Biochemist: Which surface of the target does the binder cover?

Structural biologist: A patch of helices, strands and loops on a zinc-binding protein from Candidatus Firestonebacteria, met by two helices of a 66-residue minibinder. Every structure and outcome here comes from computation, with nothing measured.

Biochemist: The target sequence is MADCGCGGSCKEKVLFACSGAADVGELSDKVARKLRKDGFGKMSCLIGIGAKLDSFLQTAKNSNTIVIDGCSVNCGKKAVEAAGIAANIITLTEMGMEKGKTPVNDELVNKTAESIKKSFE

The binder starts as SYPFIDNLLDQYDDAEDLIAAFKRTVRIMLDMGTATPEDAEDMAREFERRAKRWAKERGQPFPGMQ

This is the structural model for those sequences.
């Protein structure tokens, strides 16, 4: 879509993934990377937000920030909220995926990434 | 009840943002096959009832689910 081409009124999307240890955390990481490869947005490091590093905070504040959390612990959500950053939160276990029972493979990564892109159209 | 609705009501300060987030979540569920259209209708009924109360408590108008 032409959002990024709107002469500076659009904000570029920046993606953060929880990238946690569980299967749904792995999925969050791979989905964010797929979205980046597809040109949906840039990817940045959630740990930079958690550590309150200024360059990461400024990038997130100046962007259309999207956080992909694997589970309802919502580490990514909590990190951006603690920094006062407005973000769109996607929590995979709230969308029908189950921690410990989510086989992370290319098919699921691609399907999840496509569904997320469609939800922002 | 639907726990993700509890989470959304806690996450957002603005009714329009809250409604958009709900619609996005349900659209993903439908597209991925983790919710049926019937599930989505039930979720929407519960969400609308709770979101209207949520908005009233915050002195915000509720713009509707359309």
């Amino acid at each position: 879509m032409a959002d990024c081409g709107c002469g500076g009124s659009c904000k570029e999307k920046v993606l953060f993934a929880c990238s946690g240890a569980a299967d749904v955390g792995e999925l969050s990481d791979k989905v964010a990377r797929k979205l980046r490869k597809d040109g949906f947005g840039k990817m940045s490091c959630l740990i930079g937000i958690g550590a309150k590093l200024d360059s990461f905070l400024q990038t997130a504040k100046n962007s259309n920030t999207i956080v992909i959390d694997g589970c309802s612990v919502n580490c990514g959500k909590k990190a951006v909220e603690a920094a006062g950053i407005a973000a769109n939160i996607i929590t995979l276990t709230e969308m029908g995926m189950e921690k410990g029972k989510t086989p992370v493979n290319d098919e699921l990564v691609n399907k999840t990434a496509e569904s997320i892109k469609k939800s922002f159209e | 009840s639907y726990p993700f609705i509890d989470n959304l009501l806690d996450q957002y300060d603005d009714a329009e943002d809250l409604i958009a987030a709900f619609k996005r979540t349900v659209r993903i569920m439908l597209d991925m096959g983790t919710a049926t259209p019937e599930d989505a209708e039930d979720m929407a009924r519960e969400f609308e009832r709770r979101a209207k109360r949520w908005a009233k408590e915050r002195g915000q108008p509720f713009p509707g689910m359309q």

What happens when binder Phe4 goes to Val and Gln11 to Ser?

Structural biologist: The pair outperforms the start in silico and becomes the working design. Val4 still rests against target Glu94, while Ser11 only grazes target Lys77. That lysine gains a hydrogen bond from binder Asn7 and a salt bridge from Asp10, which may explain the improvement.

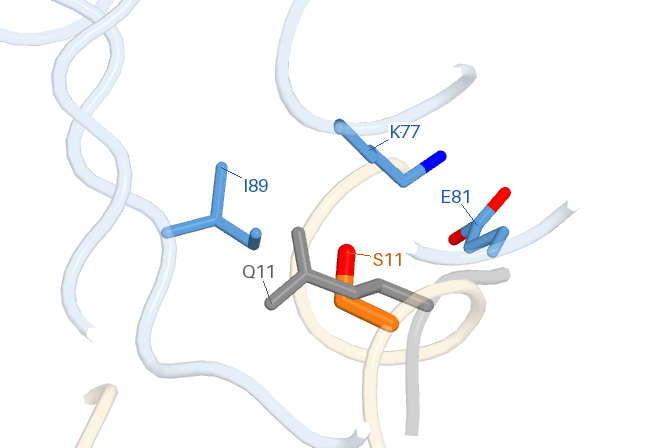
Gln11 to Ser near target Lys77, Glu81 and Ile89, with the old side chain gray, the new orange and target residues blue. The close-ups each come from a single predicted structure, whose polar contacts are dashed; the description keeps to bonds found in a majority of the models.

Biochemist: Ser11 to His, Arg24 to Met and Thr34 to Val?

Structural biologist: They rank far worse, with no reliable placement of the binder. Methionine cannot reproduce Arg24's hydrogen bond to target Asn88, nor valine a hydroxyl bond from Thr34 to the target's Met95 backbone.

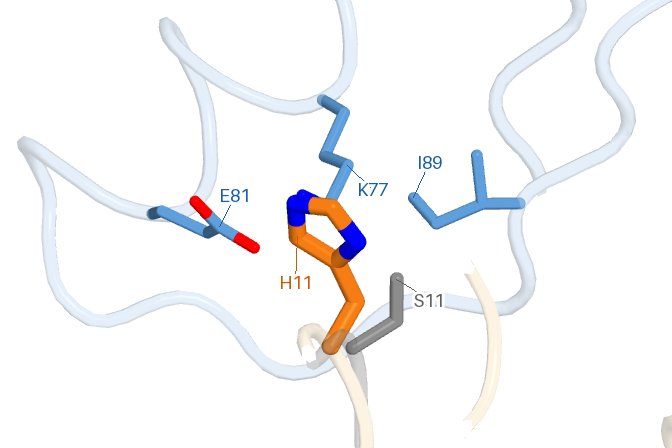
Ser11 to His, laid onto the earlier pose, near target Lys77, Glu81 and Ile89.

Biochemist: Arg24 to Thr with Asp31 to Glu?

Structural biologist: That comes out far behind in the prediction, and the binding mode is uncertain. Threonine probably lacks arginine's reach to target Asn88, Ser119 and Phe120. Asp31 hydrogen-bonds to target Ser115 and pairs with Lys118; glutamate keeps the charge but is longer.

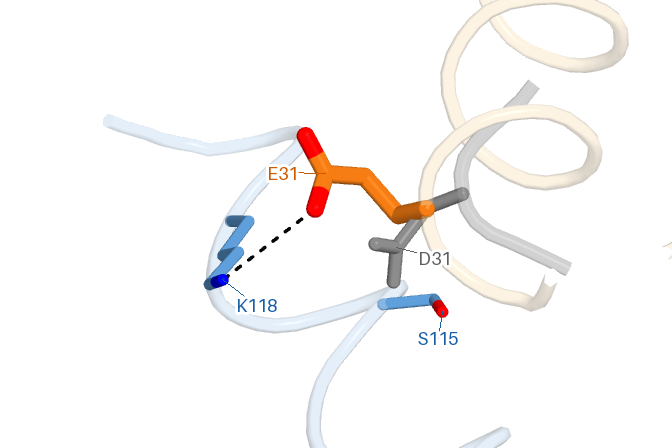
Asp31 to Glu beside target Ser115 and Lys118.

Biochemist: Arg24 to His and Thr34 to Glu?

Structural biologist: They are predicted to diminish binding greatly, leaving no trustworthy complex. Histidine is shorter than arginine, and glutamate cannot donate Thr34's hydrogen bond. Either could matter.

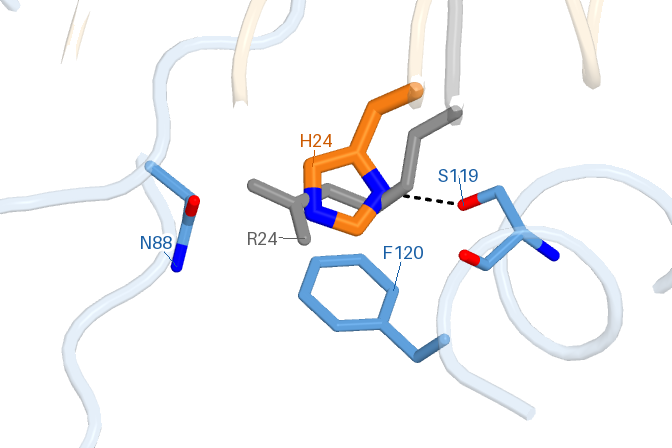
Arg24 to His near target Asn88, Ser119 and Phe120.

Biochemist: Ser11 to Gln, Thr25 to Leu and Arg27 to Lys?

Structural biologist: This round underperforms in silico. Gln11 meets target Lys77 and Ile89, and Leu25 keeps Thr25's contact with target Met95. But Lys27 bonds only to the target's Lys118 backbone, where arginine also reached Glu121's, and binder Tyr12 loses target Asn88 and Ile89.

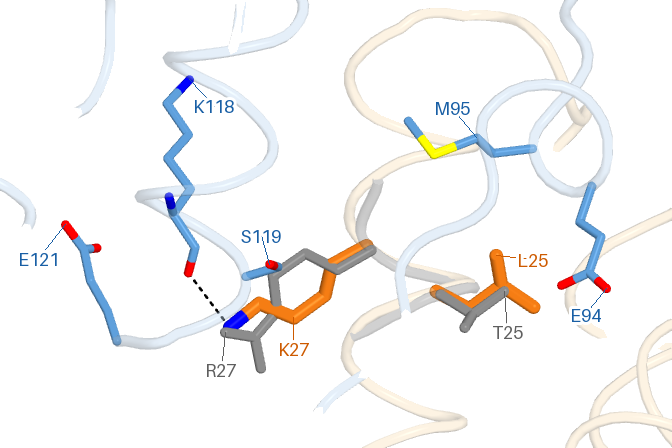
Arg27 to Lys and Thr25 to Leu, with target Glu94, Met95, Lys118, Ser119 and Glu121.

Biochemist: Asp10 to Asn, Tyr12 to Gly and Ile28 to Thr?

Structural biologist: The variant ranks far worse and cannot be placed confidently. It removes a charge and a ring, and puts a polar group where Ile28 nestles among target Met95, Ser115, Ile116 and Ser119, a partly greasy site.

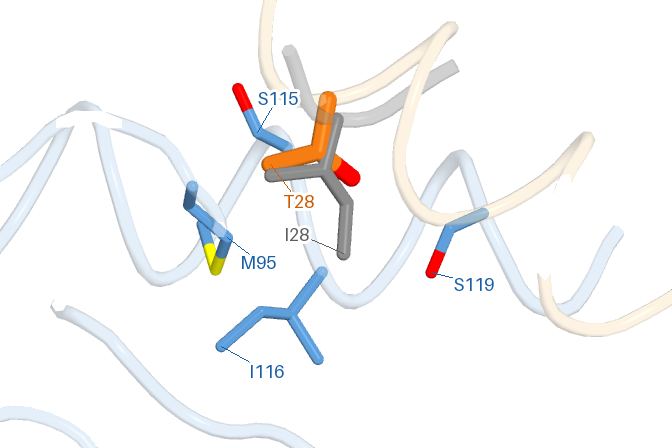
Ile28 to Thr among target Met95, Ser115, Ile116 and Ser119.

Biochemist: Asp10 to Glu and Asp31 to Gln?

Structural biologist: These come out behind in the prediction. Both salt bridges vanish: Glu10 has no lasting contact despite its charge, and neutral Gln31 merely leans against target Ser115 and Lys118.

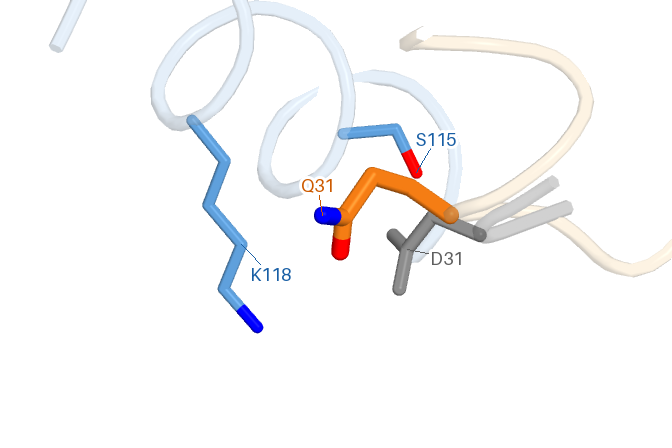
Asp31 to Gln beside target Ser115 and Lys118.

Biochemist: Val4 to Ala with Thr34 to Arg?

Structural biologist: The ranking is about level, so the working design stays. Ala4 nearly loses target Glu94, while Arg34 moves the backbone hydrogen bond from target Met95 to Gly96. Both positions may be tolerant, or the effects may cancel.

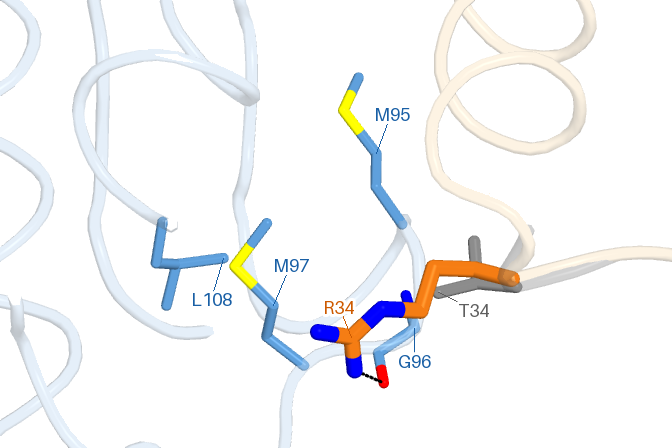
Thr34 to Arg near target Met95, Gly96, Met97 and Leu108.

Biochemist: Asp10 to Arg and Arg24 to Lys?

Structural biologist: A large drop in binding is predicted. Arg10 replaces the partner of target Lys77 with a like charge and finds no stable contact. Lys24 reaches target Ile90, Phe120 and the Ser119 backbone but loses Asn88, so positive charge alone may not suffice there.

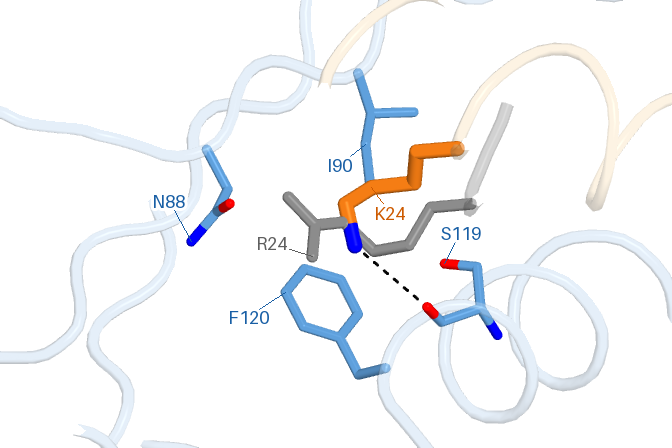
Arg24 to Lys near target Asn88, Ile90, Ser119 and Phe120.

Biochemist: Asp10 to Gly and Arg27 to Asn?

Structural biologist: They rank worse. Glycine relieves Asp10's closeness to the target's negative Glu81, but forfeits the Lys77 salt bridge. The shorter Asn27 loses arginine's backbone bonds and its contact with target Ser119.

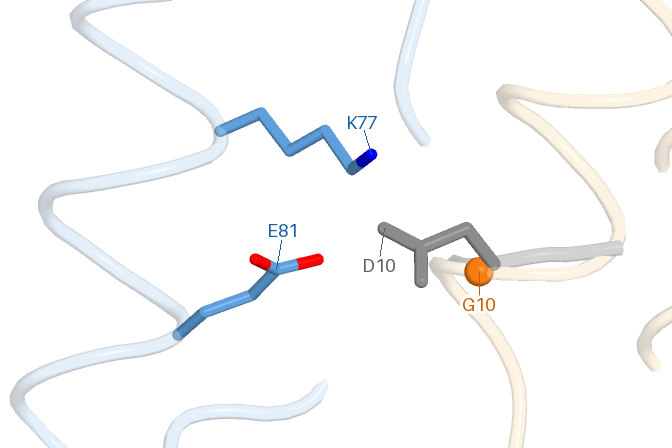
Asp10 to Gly near target Lys77 and Glu81.

Biochemist: Tyr12 to Trp, Arg27 to Gln and Met32 to Tyr?

Structural biologist: The trio underperforms badly in silico, with no dependable docking. Flexible Met32 fits against target Met97, Lys111, Thr112 and Ser115, where a rigid ring might crowd. The other mutations could equally be responsible.

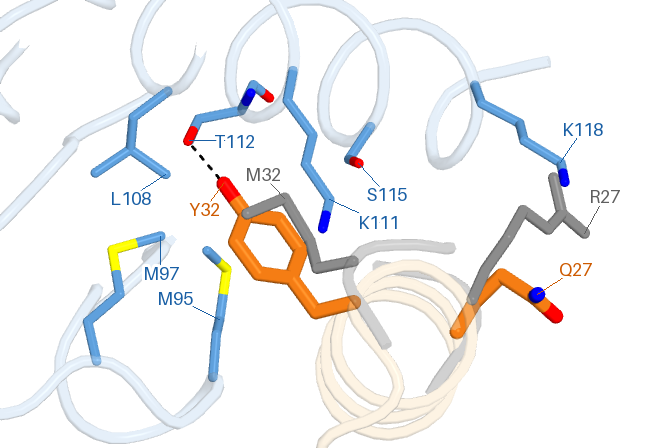
Met32 to Tyr and Arg27 to Gln, with target Met95, Met97, Leu108, Lys111, Thr112, Ser115 and Lys118.

Biochemist: Tyr12 to Trp with Met32 to Glu?

Structural biologist: Again the prediction falls far behind, and the arrangement is unresolved. Glutamate brings charge beside target Met97, while tryptophan may be too bulky for Tyr12's place against target Asn88.

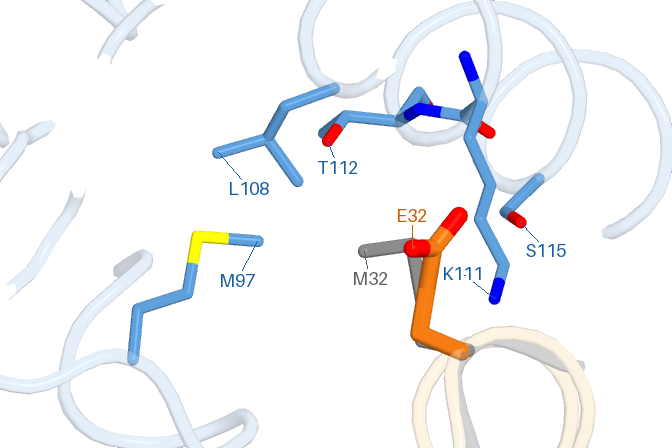
Met32 to Glu, laid onto the earlier pose, near target Met97, Leu108, Lys111, Thr112 and Ser115.

Biochemist: Ser11 to His, Thr25 to Asn and Asp31 to Asn?

Structural biologist: Together they are predicted to boost binding, and all enter the working design. Where serine hardly reached, His11 lies against target Ile89 and hydrogen-bonds to Glu81 and the Ala87 backbone. Asn25 adds a bond to the target's Ile89 backbone. Asn31 gives up the salt bridge but bonds to the target's Ser115 backbone. Histidine's earlier setback may therefore have come from its companion mutations.

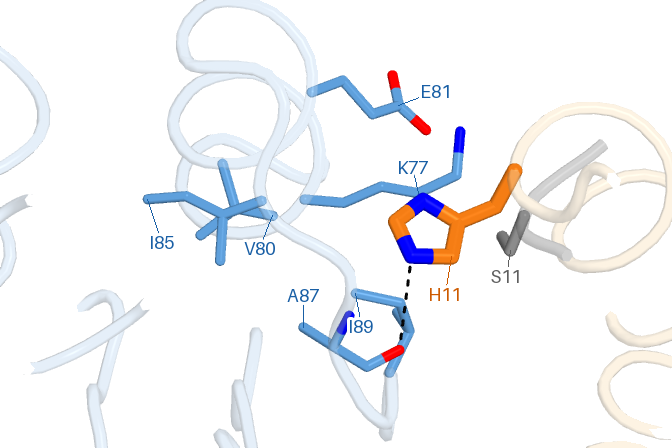
Ser11 to His among target Lys77, Val80, Glu81, Ile85, Ala87 and Ile89.

Biochemist: Tyr12 to His, Arg24 to Tyr and Met29 to Asn?

Structural biologist: They rank far worse, without a credible pose. The round alters Tyr12, now bonded to the target's Ala87 backbone, replaces Arg24 again, and puts a polar amide where Met29 touches target Met95.

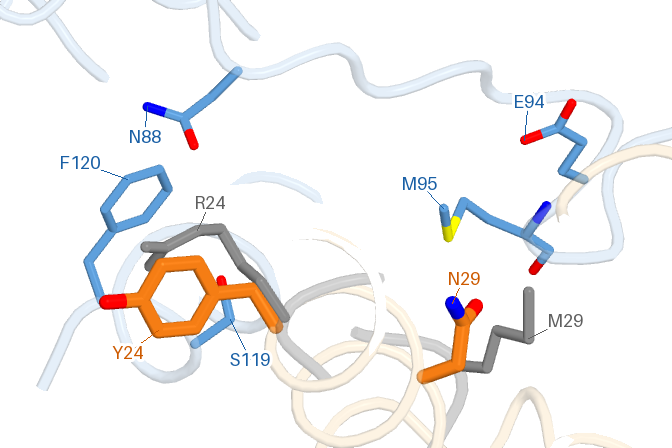
Arg24 to Tyr and Met29 to Asn, laid onto the earlier pose, with target Asn88, Glu94, Met95, Ser119 and Phe120.

Biochemist: Asn31 to Tyr and Thr34 to Met?

Structural biologist: This pair underperforms in silico. Both keep their neighbors, and Met34 adds target Met97, but the hydrogen bonds to the target's Ser115 and Met95 backbones disappear. Extra bulk apparently does not compensate.

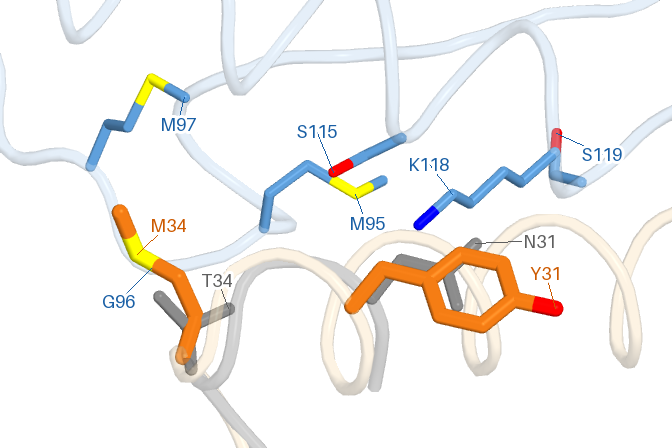
Asn31 to Tyr and Thr34 to Met, with target Met95, Gly96, Met97, Ser115, Lys118 and Ser119.

Biochemist: Asn7 to Met and Leu8 to Ile?

Structural biologist: They come out ahead in the prediction and are kept. Met7 trades hydrogen bonds to target Asn74, Thr91 and Glu94 for nonpolar contact with Lys77, Ile89 and Glu94, perhaps burying that surface better. Ile8 loses leucine's faint touch on target Ile89, though an indirect effect remains possible. Binder Tyr12 bonds to that residue's backbone again, while Asn25 lets go.

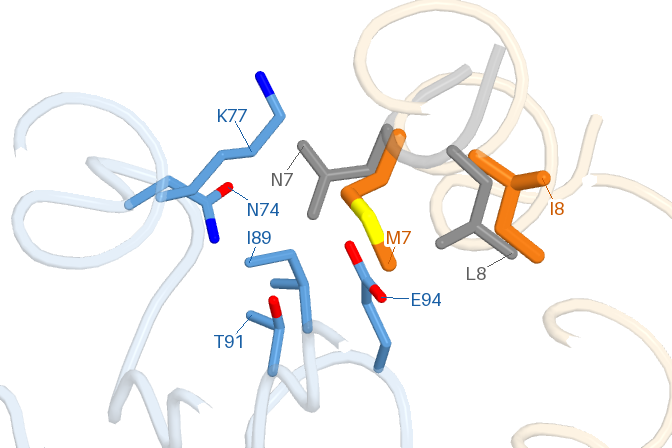
Asn7 to Met and Leu8 to Ile, with target Asn74, Lys77, Ile89, Thr91 and Glu94.

Biochemist: Which design is best overall?

Structural biologist: This one, which ranks far better than the start and has a confidently predicted interface. It carries Val4, Met7, Ile8, His11, Asn25 and Asn31: SYPVIDMILDHYDDAEDLIAAFKRNVRIMLNMGTATPEDAEDMAREFERRAKRWAKERGQPFPGMQ

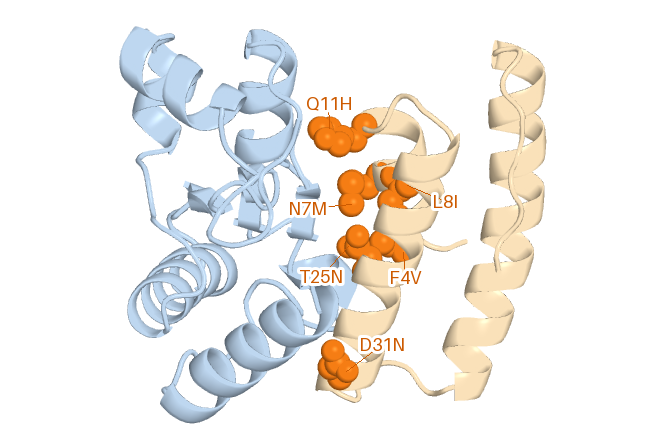
The final complex, target pale blue and binder pale orange, with side chains that differ from the start as orange spheres.

Biochemist: So what does this target want from a binder?

Structural biologist: Mutations always came in groups, so individual preferences are inferences. Along the binder's first helix, the predictions favor nonpolar Met7 and hydrogen-bonding His11 over target Ile89, with Asp10 opposite target Lys77 and Tyr12 in the following loop. On the second helix, they favor long arginines at 24 and 27 near target Ser119, and hydrophobic Ile28, Met29 and Met32 around target Met95 and Met97. Compact polar residues suit 25 and 31, and a hydrogen-bond donor suits 34.

They argue against replacing Arg24 or Tyr12, since every round doing so ranks far worse. Changing Asp10 or Arg27, enlarging residue 31, or making the hydrophobic cluster polar also looks unfavorable.